Side-chain replacements in a nanobody against an SseB family protein

The starting design is a 115-residue nanobody (VHH) modelled against an SseB family protein from Erysipelotrichaceae. All structures and binding outcomes here are computed predictions, and none comes from an assay. Residues are numbered sequentially along each chain, not by an antibody scheme.

Target: MSEAGENIRLQKAVEQYRKKGTDEAYYAILDAVEECVRHDAEVWINGNPIPGDPDHVDPAGMEGDDGQFYMMIFSSREASNHGENQHPMLVGVRDMIATVYGTEHCAGLCIDYAFGHEVPMVTREVLEQILPEDAVDF

Starting design: EVQLVESGGGLVQTGDSLRLSCAASGSTSGILIMAWFRQAPGKQRELVARVTKEGTTKYADFAKVRFTISRDTAKQTVYLQMSSLRPEDTAVYYCAVNANFKRYWGQGTQVTVSS

Predicted starting complex, target first:
Amino acid sequence: MSEAGENIRLQKAVEQYRKKGTDEAYYAILDAVEECVRHDAEVWINGNPIPGDPDHVDPAGMEGDDGQFYMMIFSSREASNHGENQHPMLVGVRDMIATVYGTEHCAGLCIDYAFGHEVPMVTREVLEQILPEDAVDF
Amino acid sequence: EVQLVESGGGLVQTGDSLRLSCAASGSTSGILIMAWFRQAPGKQRELVARVTKEGTTKYADFAKVRFTISRDTAKQTVYLQMSSLRPEDTAVYYCAVNANFKRYWGQGTQVTVSS
């Protein structure tokens, strides 16, 4: 029985990408993301409550090499421990994608951030290419 | 939690215009995207248009020319201006929002376009 937020295929795809660095390994990450969306999977994020706004949380993110902001998702609870933020939470991957599209300064997602390791980045444009239209509309 | 109330639907003639409104209430500070969907009898629900908090819009192909989505952030209200209505636009129109990692839906408002 799988646990919520434990996305094994995605975890393994990121591990392979870090070892190999090939386009094929990167495309395996994209396939795993598409699978997460098809199955309405949950992912971990690190969010920070906004003072004075108890119904809103700012997802943690990082700046990519292109100078653009990417929101962090994590393929497991353990992966989420590598961030500095202290509020791990489960969110639906479709809801996280909608948050990316609703945040104009956000260029996309990054997966399994860990200091000292390659961090795969997926732009909003790539998400539009690989996902069903209803997953990127809303 | 967000509550959505649609209004403005009704029976109109081919070629008429109609403006739909949807007011959001409750925990509205986290609303990022407001949208209109429609569902005709026997068909799947489909996006009509959506607009972000910053005003960026996306339209379905059938809506690009004839429909305009707009948003009043102060009132937390989204509008759909529909013009040159055709019988194939007959559907239940649903307001929807994405807020704080959740999707909320209104109850729908019927639009019927007669020849």

The nanobody lies across a target helix and the neighboring strands and loops. Its CDR3 sets F101 against a nonpolar patch and pairs R103 with target D95. Binder I33, A35, F37, A96 and N98 gather around the target's last residue, F138, while binder S27 and N100 reach the loop carrying target D55. Each new design is compared with the reference, the best design so far, which is initially this one.

The first design makes the replacement T52S in CDR2, where the threonine grazes target Y101 and G102. The T52S variant shows poorer predicted binding, and no reliable pose emerges. Serine keeps the hydroxyl but lacks the methyl group, suggesting that threonine's branched shape matters.

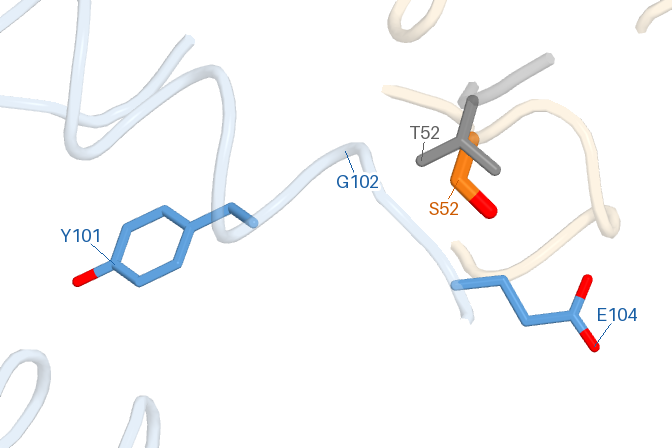
T52S near target Y101, G102 and E104, with the old side chain in gray, the new one in orange and target residues in blue. Throughout, dashed lines are the polar contacts of just the one model drawn; a bond that most other predictions lack is treated as absent in the text.

F101N replaces the CDR3 ring that lies against target I45, V57, P59, M89, V91, M96 and T99. Under F101N, predicted binding is worse, and the binder cannot be placed with confidence. A polar amide is probably a poor partner for this largely nonpolar surface.

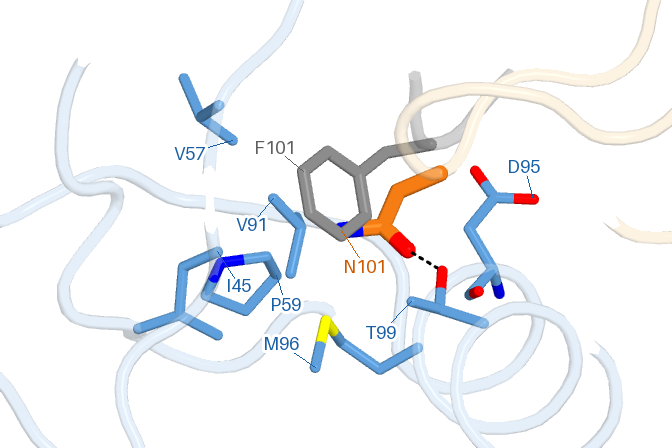
F101N among target I45, V57, P59, V91, M96 and T99.

N100H changes the adjacent CDR3 residue, which hydrogen-bonds to the backbone of target D55. N100H weakens predicted binding and leaves the pose uncertain. Histidine can also form hydrogen bonds, but its ring may not present them in the same geometry.

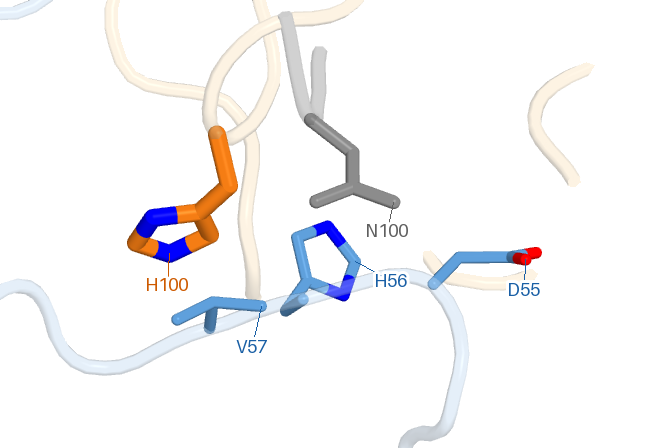
N100H beside target D55, H56 and V57.

L32N alters a CDR1 leucine that rests against target T99. With this replacement, the binder is expected to bind more strongly, and it becomes the reference. N32 only brushes target A98, Y101, G102 and V136, but the whole binder shifts. Hydrogen bonds form from binder F101 to target T99 (through backbone) and from binder Y104 to target H56. Binder L47 leaves target D137, N100 loses its bond to target D55, and binder E1 comes near that like-charged aspartate. The gain probably reflects the new seating more than any direct contact of N32.

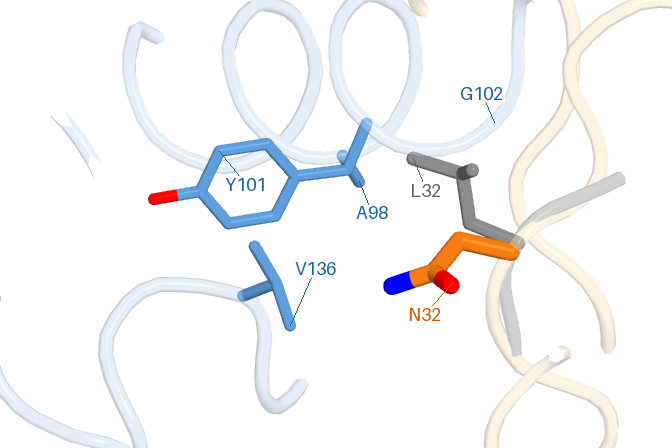
L32N near target A98, Y101, G102 and V136, with the old binder superimposed on the new pose.

K53L replaces a CDR2 lysine that hydrogen-bonds to the backbone of target G102. After K53L, the binder shows a large predicted loss in affinity relative to the reference, with no dependable pose. Leucine's side chain cannot donate a hydrogen bond, and it also removes a positive charge from an acidic neighborhood.

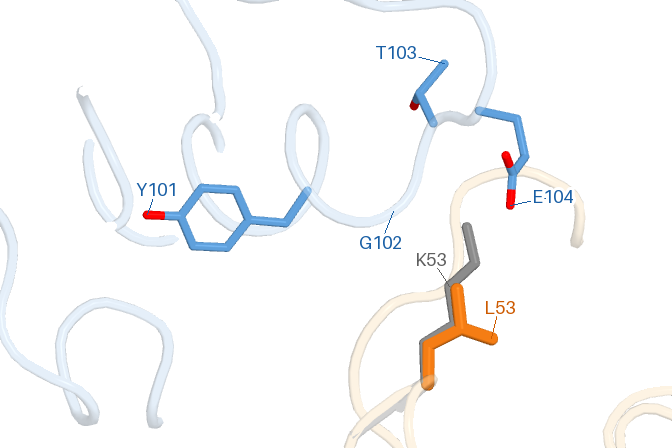
K53L near target Y101, G102, T103 and E104, with the variant superimposed on the earlier pose.

I31L moves the branch point of a CDR1 side chain that has only glancing contact with target G102. The I31L form is predicted to perform far worse than the reference, and its placement is unresolved. So little contact does not explain the loss; isoleucine may help shape the loop itself.

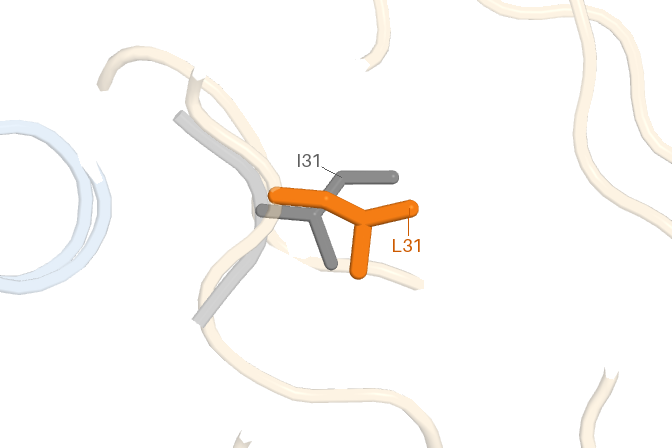
I31L with the variant superimposed on the earlier pose and no target residue close enough to draw.

N100S shortens the CDR3 asparagine, which in the current reference leans on target H56. The N100S variant shows much poorer predicted binding and finds no convincing pose. Since histidine also fares badly here, polarity alone seems insufficient, and the amide's reach may be important.

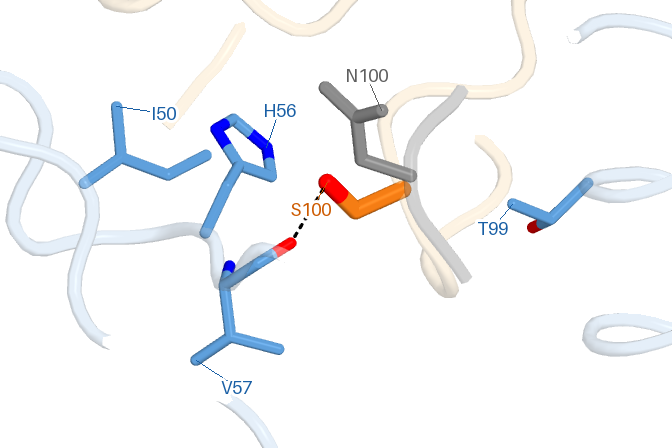
N100S near target I50, H56, V57 and T99.

N98I replaces a CDR3 asparagine that hydrogen-bonds to target D95 and T99 and contacts target A98 and F138. Under N98I, predicted binding is far better, and this design becomes the reference, retaining L32N. I98 fits against target D95, A98 and F138, and the pose shifts again. Binder N32 now hydrogen-bonds to target T103, binder R50 meets target Y101, and binder T52 meets target G102. The hydrogen bonds gained with L32N disappear, as does the close approach of binder E1 to target D55. Nonpolar packing between the helix and the terminal phenylalanine appears to be worth more than the asparagine's hydrogen bonds.

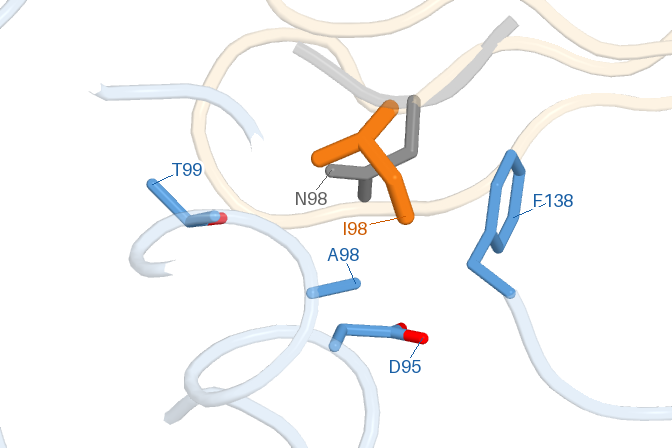
N98I beside target D95, A98, T99 and F138.

A96F enlarges a CDR3 alanine that touches target F138. A96F sharply weakens predicted binding, and no trustworthy pose results. Aromatic rings often pair well, but this one probably crowds the space that the target's own ring occupies.

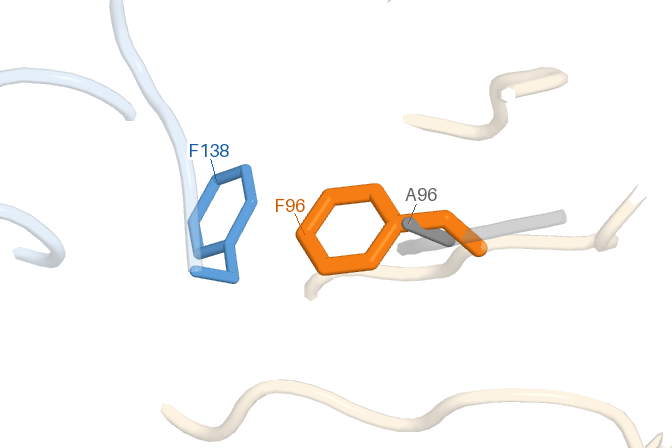
A96F beside target F138.

E54D shortens a CDR2 glutamate that lies against target E104 despite their shared negative charge. With E54D, the binder is expected to bind much less strongly. D54 stays near E104 but no longer packs against it. Binder R50 loses target Y101, although N32 gains a hydrogen bond to the backbone of target G102. The shorter side chain seems to keep the repulsion while giving up the compensating contact.

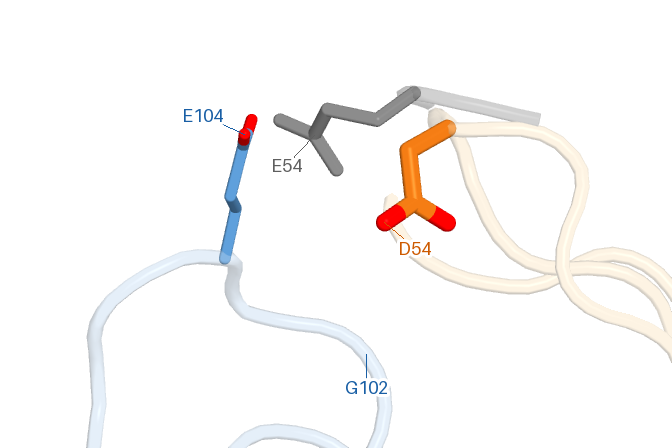
E54D near target G102 and E104.

N100Y puts an aromatic ring in place of the CDR3 asparagine, which in this reference again hydrogen-bonds to the backbone of target D55. After N100Y, predicted affinity falls far below that of the reference, and the pose is indeterminate. Smaller and larger replacements have now both fared poorly, suggesting a specific fit between asparagine and this target loop.

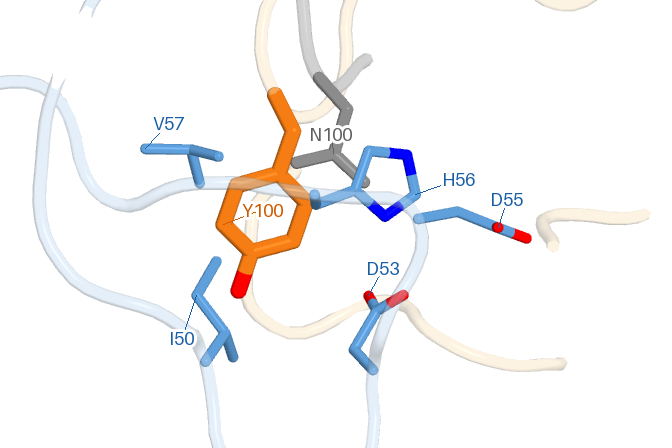
N100Y near target I50, D53, D55, H56 and V57.

G30L adds a side chain to a CDR1 glycine that just reaches target H56. The G30L form performs far worse than the reference in the prediction. L30 contacts target I50 and H56, and the binder shifts, gaining hydrogen bonds from its S27 to target D53 and from its A99 backbone to target H56. However, binder R50, T52 and K58 lose target Y101, G102 and E133, respectively, and binder E1 again nears target D55. The added bulk apparently gains contact in CDR1 at the expense of CDR2.

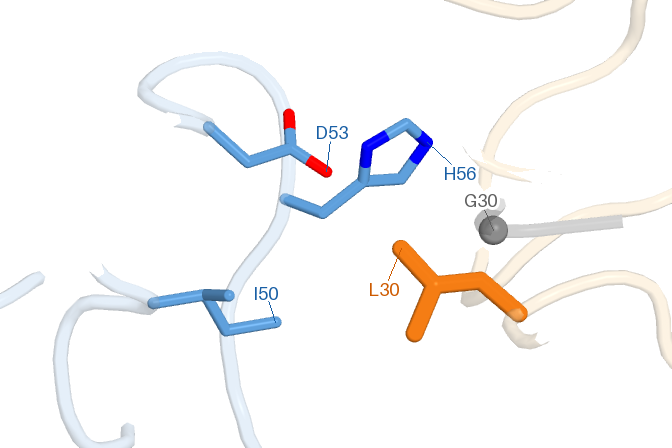
G30L near target I50, D53 and H56.

T52A trims the CDR2 threonine, now seated against target G102. The T52A variant shows much poorer predicted binding. Alanine still touches G102, while binder K58 loses contact with target E133. These changes only partly explain so large a loss, but together with T52S they suggest that the full threonine side chain helps position CDR2.

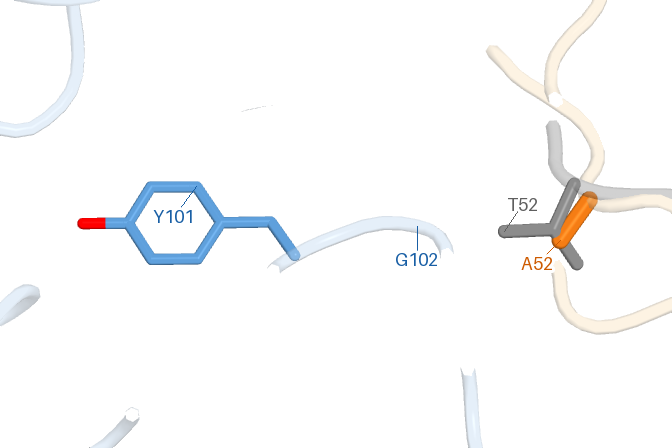
T52A beside target Y101 and G102.

S29V replaces a CDR1 serine that hydrogen-bonds to target D53. Under S29V, predicted binding is far worse. Valine makes no persistent target contact, and binder K58 loses its salt bridge to target E133. The likely cause is that a carboxylate favors a hydrogen-bond donor, which valine's side chain lacks.

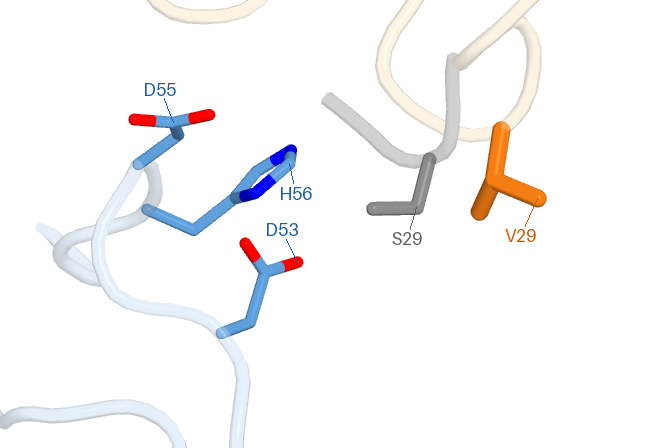
S29V near target D53, D55 and H56.

F101V reduces the CDR3 side chain that now contacts target I45, P59, V91, M96 and T99. F101V improves predicted binding and joins L32N and N98I in the reference. Valine keeps target I45, V91 and M96, gives up P59 and T99, and adds D95, while binder N100 gains contact with target V57. Unlike asparagine, valine keeps the site nonpolar, and its compact shape may let the loop settle closer.

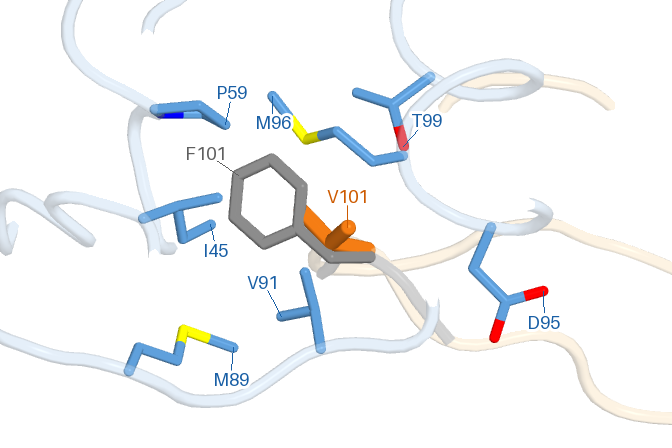
F101V among target I45, P59, V91, D95, M96 and T99.

V101A shrinks the same position further, replacing the valine that fits against target I45, V91, D95 and M96. With V101A, the binder is expected to bind much less strongly. Alanine only skims the patch. Binder I33 gains target A98, but binder S27, S29 and T52 lose their links to target D55, D53 and E104, respectively. A single methyl group is probably too small to anchor the loop.

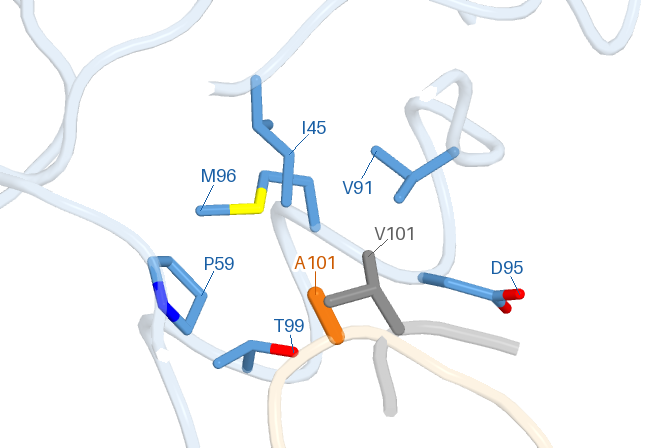
V101A among target I45, P59, V91, D95, M96 and T99.

The best design overall carries L32N, N98I and F101V. It is predicted to bind far better than the starting design, with a confidently modelled interface.

Final design: EVQLVESGGGLVQTGDSLRLSCAASGSTSGINIMAWFRQAPGKQRELVARVTKEGTTKYADFAKVRFTISRDTAKQTVYLQMSSLRPEDTAVYYCAVIANVKRYWGQGTQVTVSS

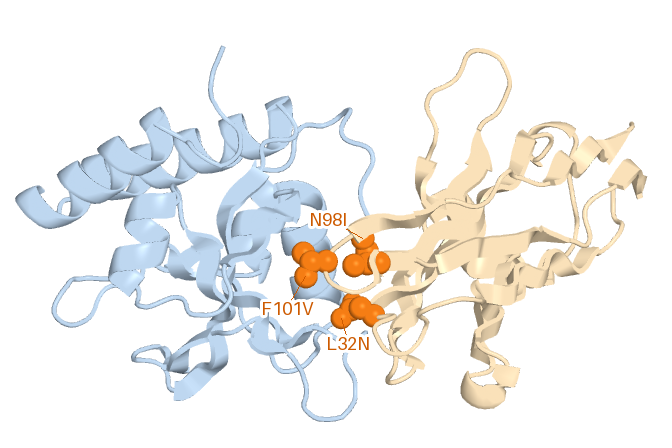
The final complex, with the target in pale blue, the binder in pale orange and side chains that differ from the start as orange spheres.

For this target, the predictions favor two nonpolar anchors. One is a compact, branched side chain at binder position 101, facing target I45, V91 and M96, where valine does better than phenylalanine, and alanine or asparagine does poorly. The other surrounds target F138 with binder I33, A35, F37, A96 and I98, with position 98 preferring isoleucine and position 96 staying small.

Around these anchors, the modelled interface relies on well-fitted polar residues. Binder S29 bonds to target D53, N100 to the backbone of target D55 and V57, N32 to target T103, and T52 and T56 to target E104, while binder R103 forms salt bridges with target D95 and D137. The predictions also favor keeping binder I31, K53 and E54. They disfavor bulk at binder positions 30 and 96, nonpolar side chains at 29 and 53, shorter ones at 52 and 54, and every tested substitute for N100.